# Fitting a nanobody to the helices of an Hpt domain

The starting design was a 126-residue nanobody that sat against the helices of an Hpt domain-containing protein from Sphingomonadales. All structures here were modeled, so every effect on binding is a prediction, with no measurement behind it.

Target sequence: MALVRPSASSRRCAMQDVDQQRIAQLLTLLGEERLLALGEQFAAALRDLPTQPPAHIGEILHRLKGSAASLGFPGIAGHLAAAEIGDYQLPQLAGHADGIAPCLLAAIHEASRQR

Starting nanobody: DVQLVESGGGLVQAGGSLRVSCAASGRTVSNLSVGWFRQAPGKEREFVAAINGGNGITYYADSVKGRFTISRDSAKNTVYLQMNSLKPEDTAVYYCAAFDNPDNVVAVILGKVDYWGQGTQVTVSS

Structure prediction before any mutation:
Amino acid sequence: MALVRPSASSRRCAMQDVDQQRIAQLLTLLGEERLLALGEQFAAALRDLPTQPPAHIGEILHRLKGSAASLGFPGIAGHLAAAEIGDYQLPQLAGHADGIAPCLLAAIHEASRQR
Amino acid sequence: DVQLVESGGGLVQAGGSLRVSCAASGRTVSNLSVGWFRQAPGKEREFVAAINGGNGITYYADSVKGRFTISRDSAKNTVYLQMNSLKPEDTAVYYCAAFDNPDNVVAVILGKVDYWGQGTQVTVSS
């Protein structure tokens, strides 16, 4: 819209618990472009959780828990573990999706400053 | 359980092409994240390429981008690495690796995998 610009990309990292060392390792292995692409795939998977078939949700949550930990989001991995046992709601998990990219960008920027 | 068997290694001239294969058993490849690693003499094992089992998206180390292609054939339960424009620096034992989570290709890229194959030797002569 010419009068109002969406500022989704200006979001700051709101997550408390991001594994900086893991993200720095992935940045070295893959480069910024591929790492951000992985983040977007993970964010999309989180967004889709409320629409997944109930018969498959446990398997999907378990797999995403591992993906979250590997990508450097242990806090989200903990929420996924809680969701596996019914202690965390799917819409709340999906709500974290928009935070993935800002947190990866912040961690990438920090890793680049430190080399 | 899950077993990975590599094949297709051999001797090839620089500039040539070779395809190595990883036949999986005990699990369908669409239910695994699968990748290739290589280890040259005196060097650590290094990531080459990976494919996400769920969405089929592929990832490559910078040293092989544009020359190597990872793919899969679900009917044969096999993952391939097509290696083109081969260089003597590509000489290594190539290992297939898999993680029992088709959505976690990051685990494979990091080398944190459930299963390794035995390896197949690729030698590129000048």

Residues are numbered sequentially along each chain, without an antibody numbering scheme.

The binder's CDR3 loop made most of the contacts. Its N101, P102 and D103 gathered around the target's R63, and N104 lay beside the target's G66, S67 and S70. Further along, the binder's V106, I109 and L110 covered a leucine-rich patch that included the target's L26, L30, L38 and L71. From CDR2, I57 and Y59 reached the target's Q41.

## The middle of CDR3

The first trial was N104T. The binder's asparagine had rested against the target's S67 and hydrogen-bonded to S70 and the backbone of G66. The predicted binding outlook was negative, and the edit was dropped. The model could not place the variant reliably. Threonine is shorter and branches next to the backbone, so it may have failed to reach the same partners.

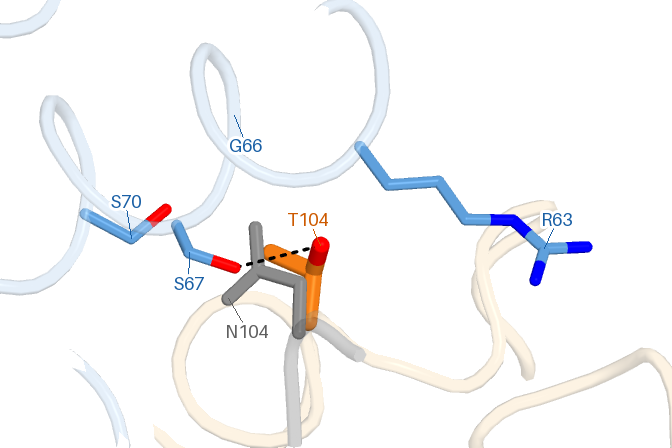
N104T beside the target's R63, G66, S67 and S70, with the old side chain in gray, the new one in orange and target residues in blue. In every panel, a dashed line is a polar contact in that particular model; the text counts only contacts that most of the models share.

Next came V106T, at a binder valine that touched the target's L26, L38, S70 and L71. With this edit, predicted affinity rose, and the variant became the working design. Threonine kept L26 and S70 but let go of L38 and L71. It has nearly the shape of valine, and its hydroxyl may suit a spot next to a serine. No new hydrogen bond appeared, however, so the contacts do not explain the gain.

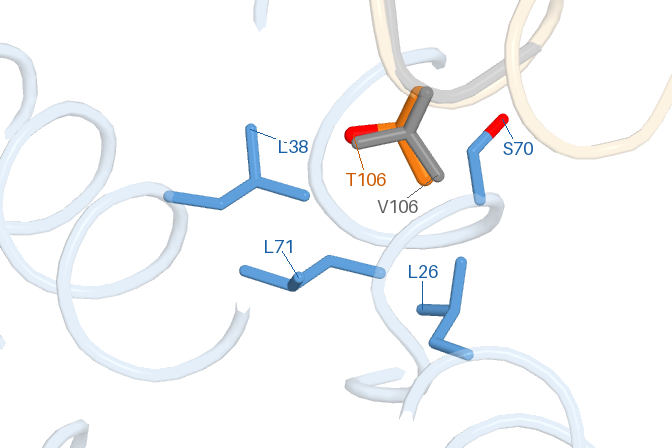
V106T among the target's L26, L38, S70 and L71.

## CDR2 and the leucine patch

Y59K replaced a binder tyrosine that, in the working design, leaned on the target's L38. The predicted call was much weaker binding, and the tyrosine stayed. No dependable pose emerged. Lysine probably made a poor substitute for a broad ring against leucine, and it would have brought positive charge toward the target's R34.

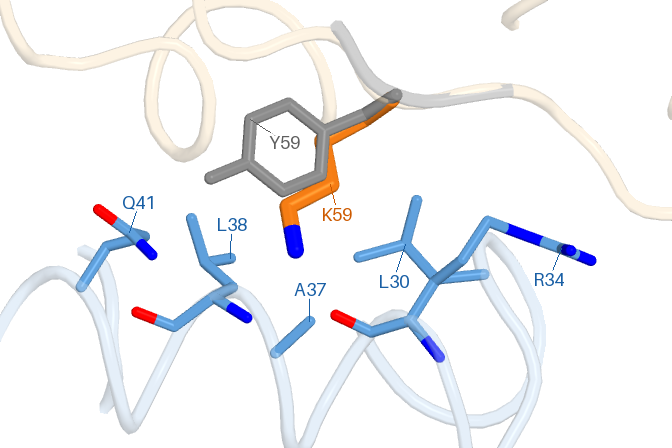
Y59K laid onto the earlier design's pose, with the target's L30, R34, A37, L38 and Q41.

The following trial combined Y59F, D103E and V105T. On the binder, Y59 touched the target's L38 and V105 only grazed it, while D103 lay against R63, formed a salt bridge with it and hydrogen-bonded to S67 through its backbone. The computed outlook was strongly negative, so all three were discarded. The variant's position on the target was uncertain. The missing tyrosine hydroxyl, the longer acid or the newly polar residue at 105 could each have contributed.

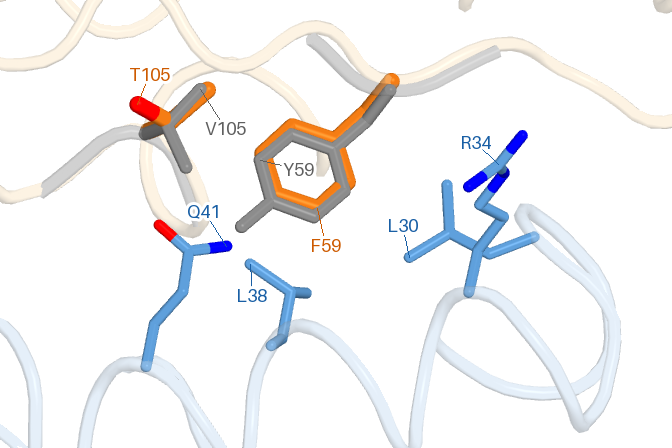
Y59F and V105T near the target's L30, R34, L38 and Q41.

I109F changed a binder isoleucine nestled against the target's L29 and L30. With phenylalanine there, modeled affinity fell sharply, and the edit was set aside. The model found no convincing way to seat the variant. Both side chains are hydrophobic, so the likely problem was shape: a large, flat ring may not fit where a compact, branched chain did.

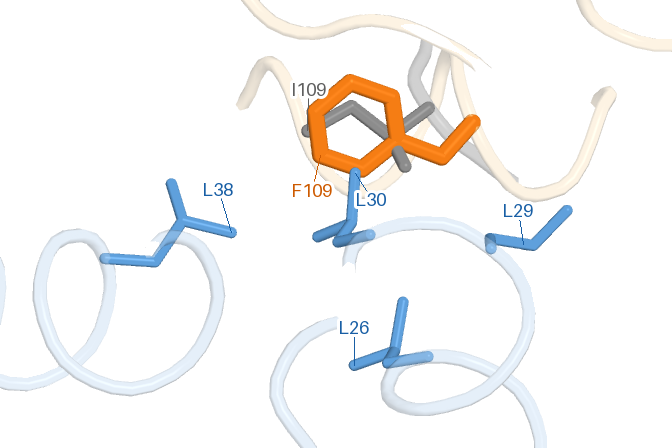
I109F beside the target's L26, L29, L30 and L38.

## The polar patch from R63 to S70

D103Y was tried on its own, at the binder aspartate that paired with the target's R63 and made a backbone hydrogen bond to S67. The prediction called for a large loss of binding, and the aspartate remained. Again the pose was unreliable. Tyrosine removed the charge and added bulk. Since the variant containing glutamate had also fared badly, this site may need a short acid, although that earlier edit had not been isolated.

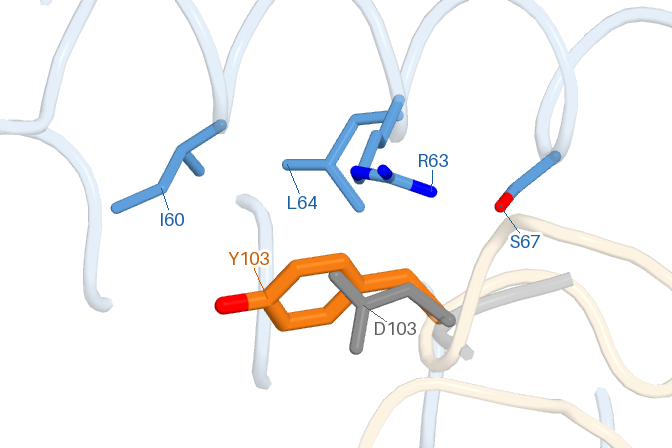
D103Y with the target's I60, R63, L64 and S67.

N104D returned to the binder asparagine that touched the target's S67 and hydrogen-bonded to G66 and S70. Its predicted outlook was positive, and it entered the working design. Aspartate held on to S67 and the S70 hydrogen bond but lost the bond to the G66 backbone. Unlike threonine, it preserves asparagine's shape and reach, which plausibly explains why it fitted. Why it did better is not evident from the contacts.

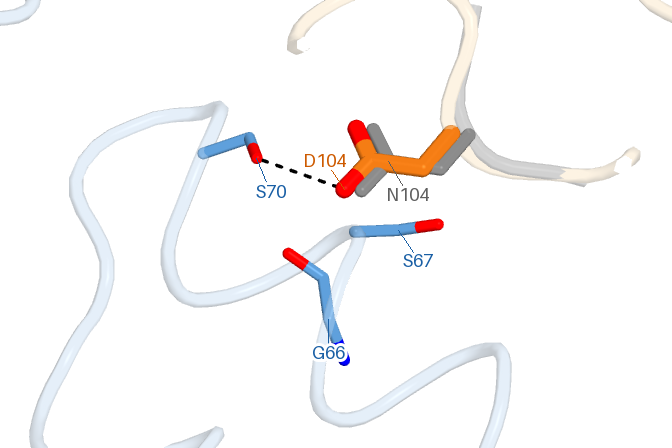
N104D next to the target's G66, S67 and S70.

## The arginines R22 and R63

V29I, F99L and K112E came as a set. The binder's V29 and F99 had no consistent contact with the target, while K112 sat close to the target's R22, positive charge beside positive charge. With these edits, computed affinity went up, and all three were carried forward. E112 formed a salt bridge with R22, I29 and L99 stayed off the target, and the binder's I57 lost its snug contact with Q41. Turning repulsion into attraction was the likeliest source of the gain, though this trial could not separate the edits.

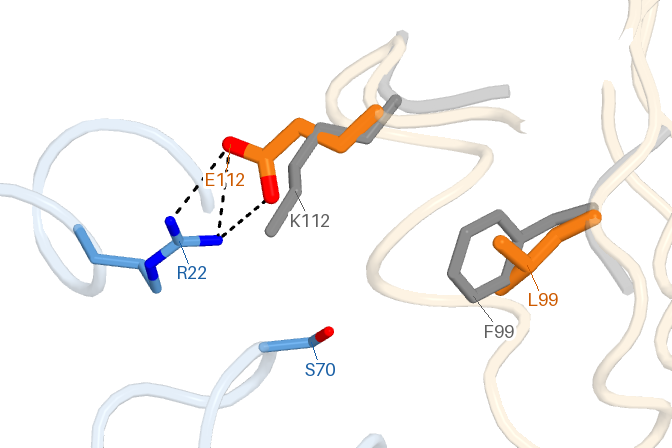
K112E and F99L, shown with the target's R22 and S70.

P102D altered the binder proline that lay against the target's R63. The predicted call was a steep drop in binding, so proline was retained. The new aspartate did form a salt bridge with R63, but the neighboring D103 lost its own. The edit seems to have merely moved an existing charge pair, while giving up a rigid ring that may have held the loop in shape.

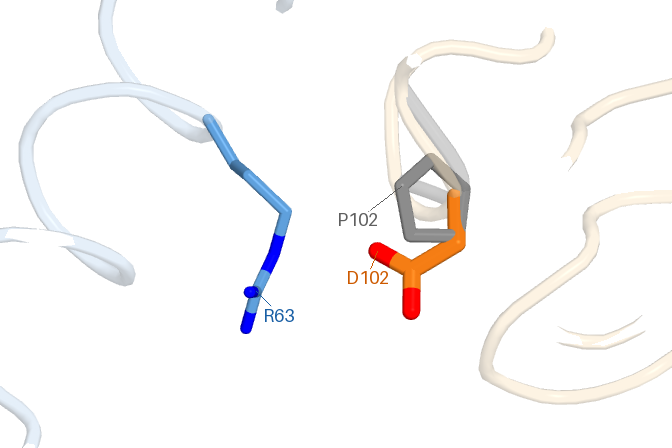
P102D beside the target's R63.

## The leucine patch and its surroundings

I57P, T106N and L110I were tried together. The binder's I57 only brushed the target's Q41, T106 touched L26 and S70, and L110 lay across R22, Q25 and L26. The modeled outlook was very unfavorable, and none was kept. The complex could not be modeled with confidence. Proline might have distorted CDR2, asparagine might have been too polar beside L26, or isoleucine's branching might have spoiled the fit at 110.

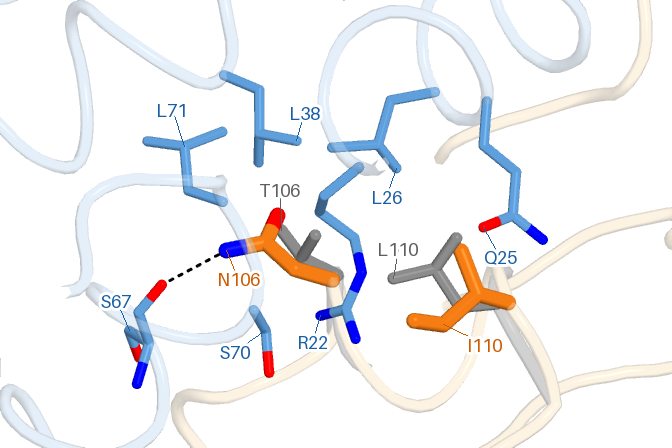
T106N and L110I with the target's R22, Q25, L26, L38, S67, S70 and L71.

N31D changed a residue in the binder's CDR1 that had no lasting contact with the target. With this edit, predicted affinity stayed about where it was, and the working design kept its asparagine. The aspartate found no steady partner either, presumably because it was too far from the target for its charge to matter.

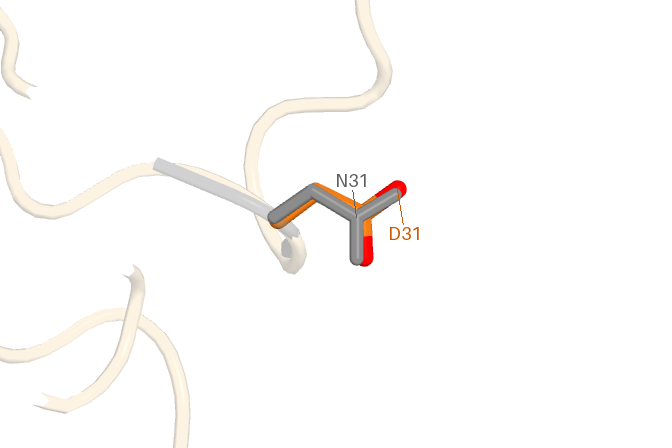
N31D, with no target residue close enough to be drawn.

## Along the serines and arginines

The next trial joined V34M and G54S with D104N, a return to the original residue. The binder's V34 and G54 made no regular target contact, while D104 touched the target's S67 and hydrogen-bonded to S70. The predicted call was stronger binding, and this became the working design. N104 kept those contacts and regained the hydrogen bond to the G66 backbone, while D103 lost its backbone bond to S67. M34 and S54 remained out of contact.

Asparagine can donate a hydrogen bond that charged aspartate cannot, but the opposite edit had also been favored earlier. The gain might therefore have come from indirect effects of M34 or S54, or from the changed context.

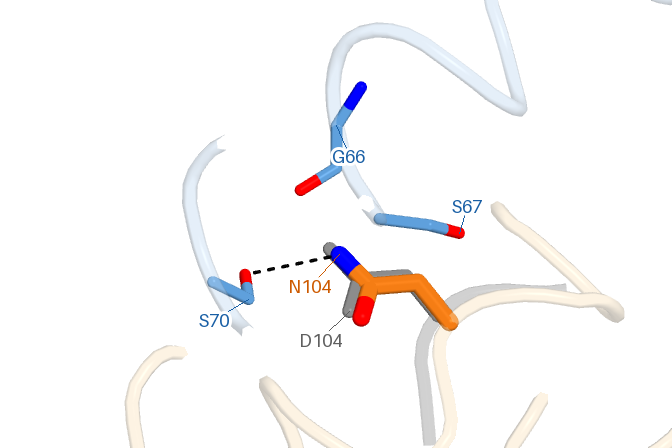
D104N alongside the target's G66, S67 and S70.

P102R, V105I and E112R followed. The binder's P102 rested against the target's R63, V105 skimmed L38, and E112 paired with R22. The computed outlook was negative, and the set was rejected. R102 still touched R63 but put like charges together, as did R112 beside R22. I105 remained a glancing contact, and D103 recovered its backbone bond to S67. Repulsion probably contributed, as may the loss of proline, but no single edit could be blamed.

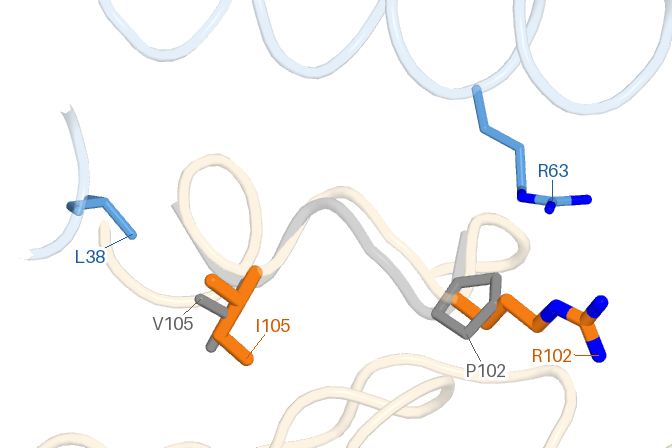
P102R and V105I with the target's L38 and R63.

E112I changed only the binder glutamate that bridged to the target's R22. With isoleucine, expected affinity fell, and glutamate stayed. The new side chain made only faint contact with R22. Together with the lysine and arginine variants, this suggested that negative charge was what counted at this position.

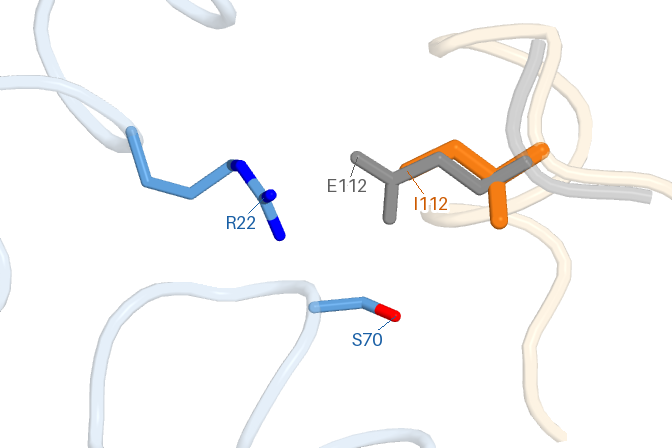
E112I near the target's R22 and S70.

## CDR2 beside R34

Y59D replaced the binder tyrosine, which by now lay against the target's L30, R34 and L38 and hydrogen-bonded to Q41. The prediction was reduced binding, and the edit was not adopted. Aspartate kept L30 and formed a salt bridge with R34, and D103 regained its backbone bond to S67, but the L38 and Q41 contacts disappeared. As the lysine variant had also suggested, a charge apparently could not make up for the ring's broad coverage.

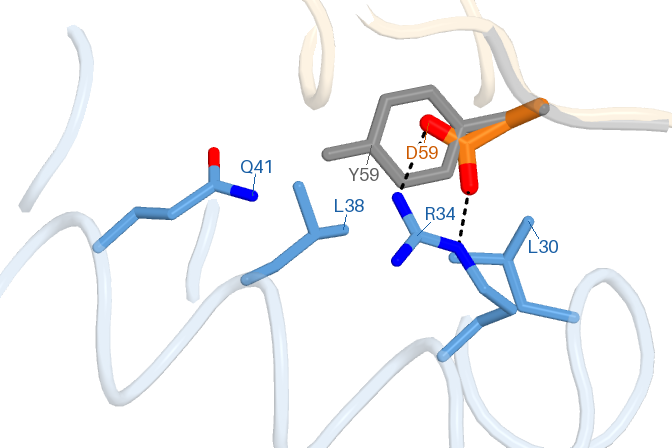
Y59D among the target's L30, R34, L38 and Q41.

## What this target wants from a binder

The best design overall came from the V34M, G54S and D104N trial. It differed from the start by V29I, V34M, G54S, F99L, V106T and K112E. It was predicted to bind far better than the starting nanobody, with a confidently modeled interface.

Final nanobody: DVQLVESGGGLVQAGGSLRVSCAASGRTISNLSMGWFRQAPGKEREFVAAINGSNGITYYADSVKGRFTISRDSAKNTVYLQMNSLKPEDTAVYYCAALDNPDNVTAVILGEVDYWGQGTQVTVSS

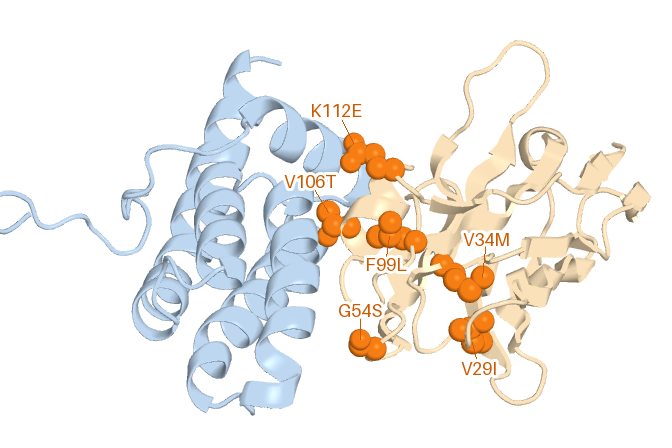
The whole final complex, with the target in pale blue, the binder in pale orange and side chains that differ from the start as orange spheres.

The predictions favored an acid facing each of two target arginines: the binder's D103 at R63, with N101 and P102 in support, and E112 at R22. At binder position 104, they favored asparagine or aspartate, either of which reached the target's S70.

Over the target's leucines, the preferred binder residues were a small threonine at 106, aliphatic side chains at I109 and L110, and a tyrosine at 59 that also reached Q41.

The predictions argued against positive charge facing the arginines, aromatic bulk at 103 or 109, threonine at 104 and a charged residue at 59. They also discouraged adding a salt bridge at the expense of an existing one, or of a side chain that already fitted well.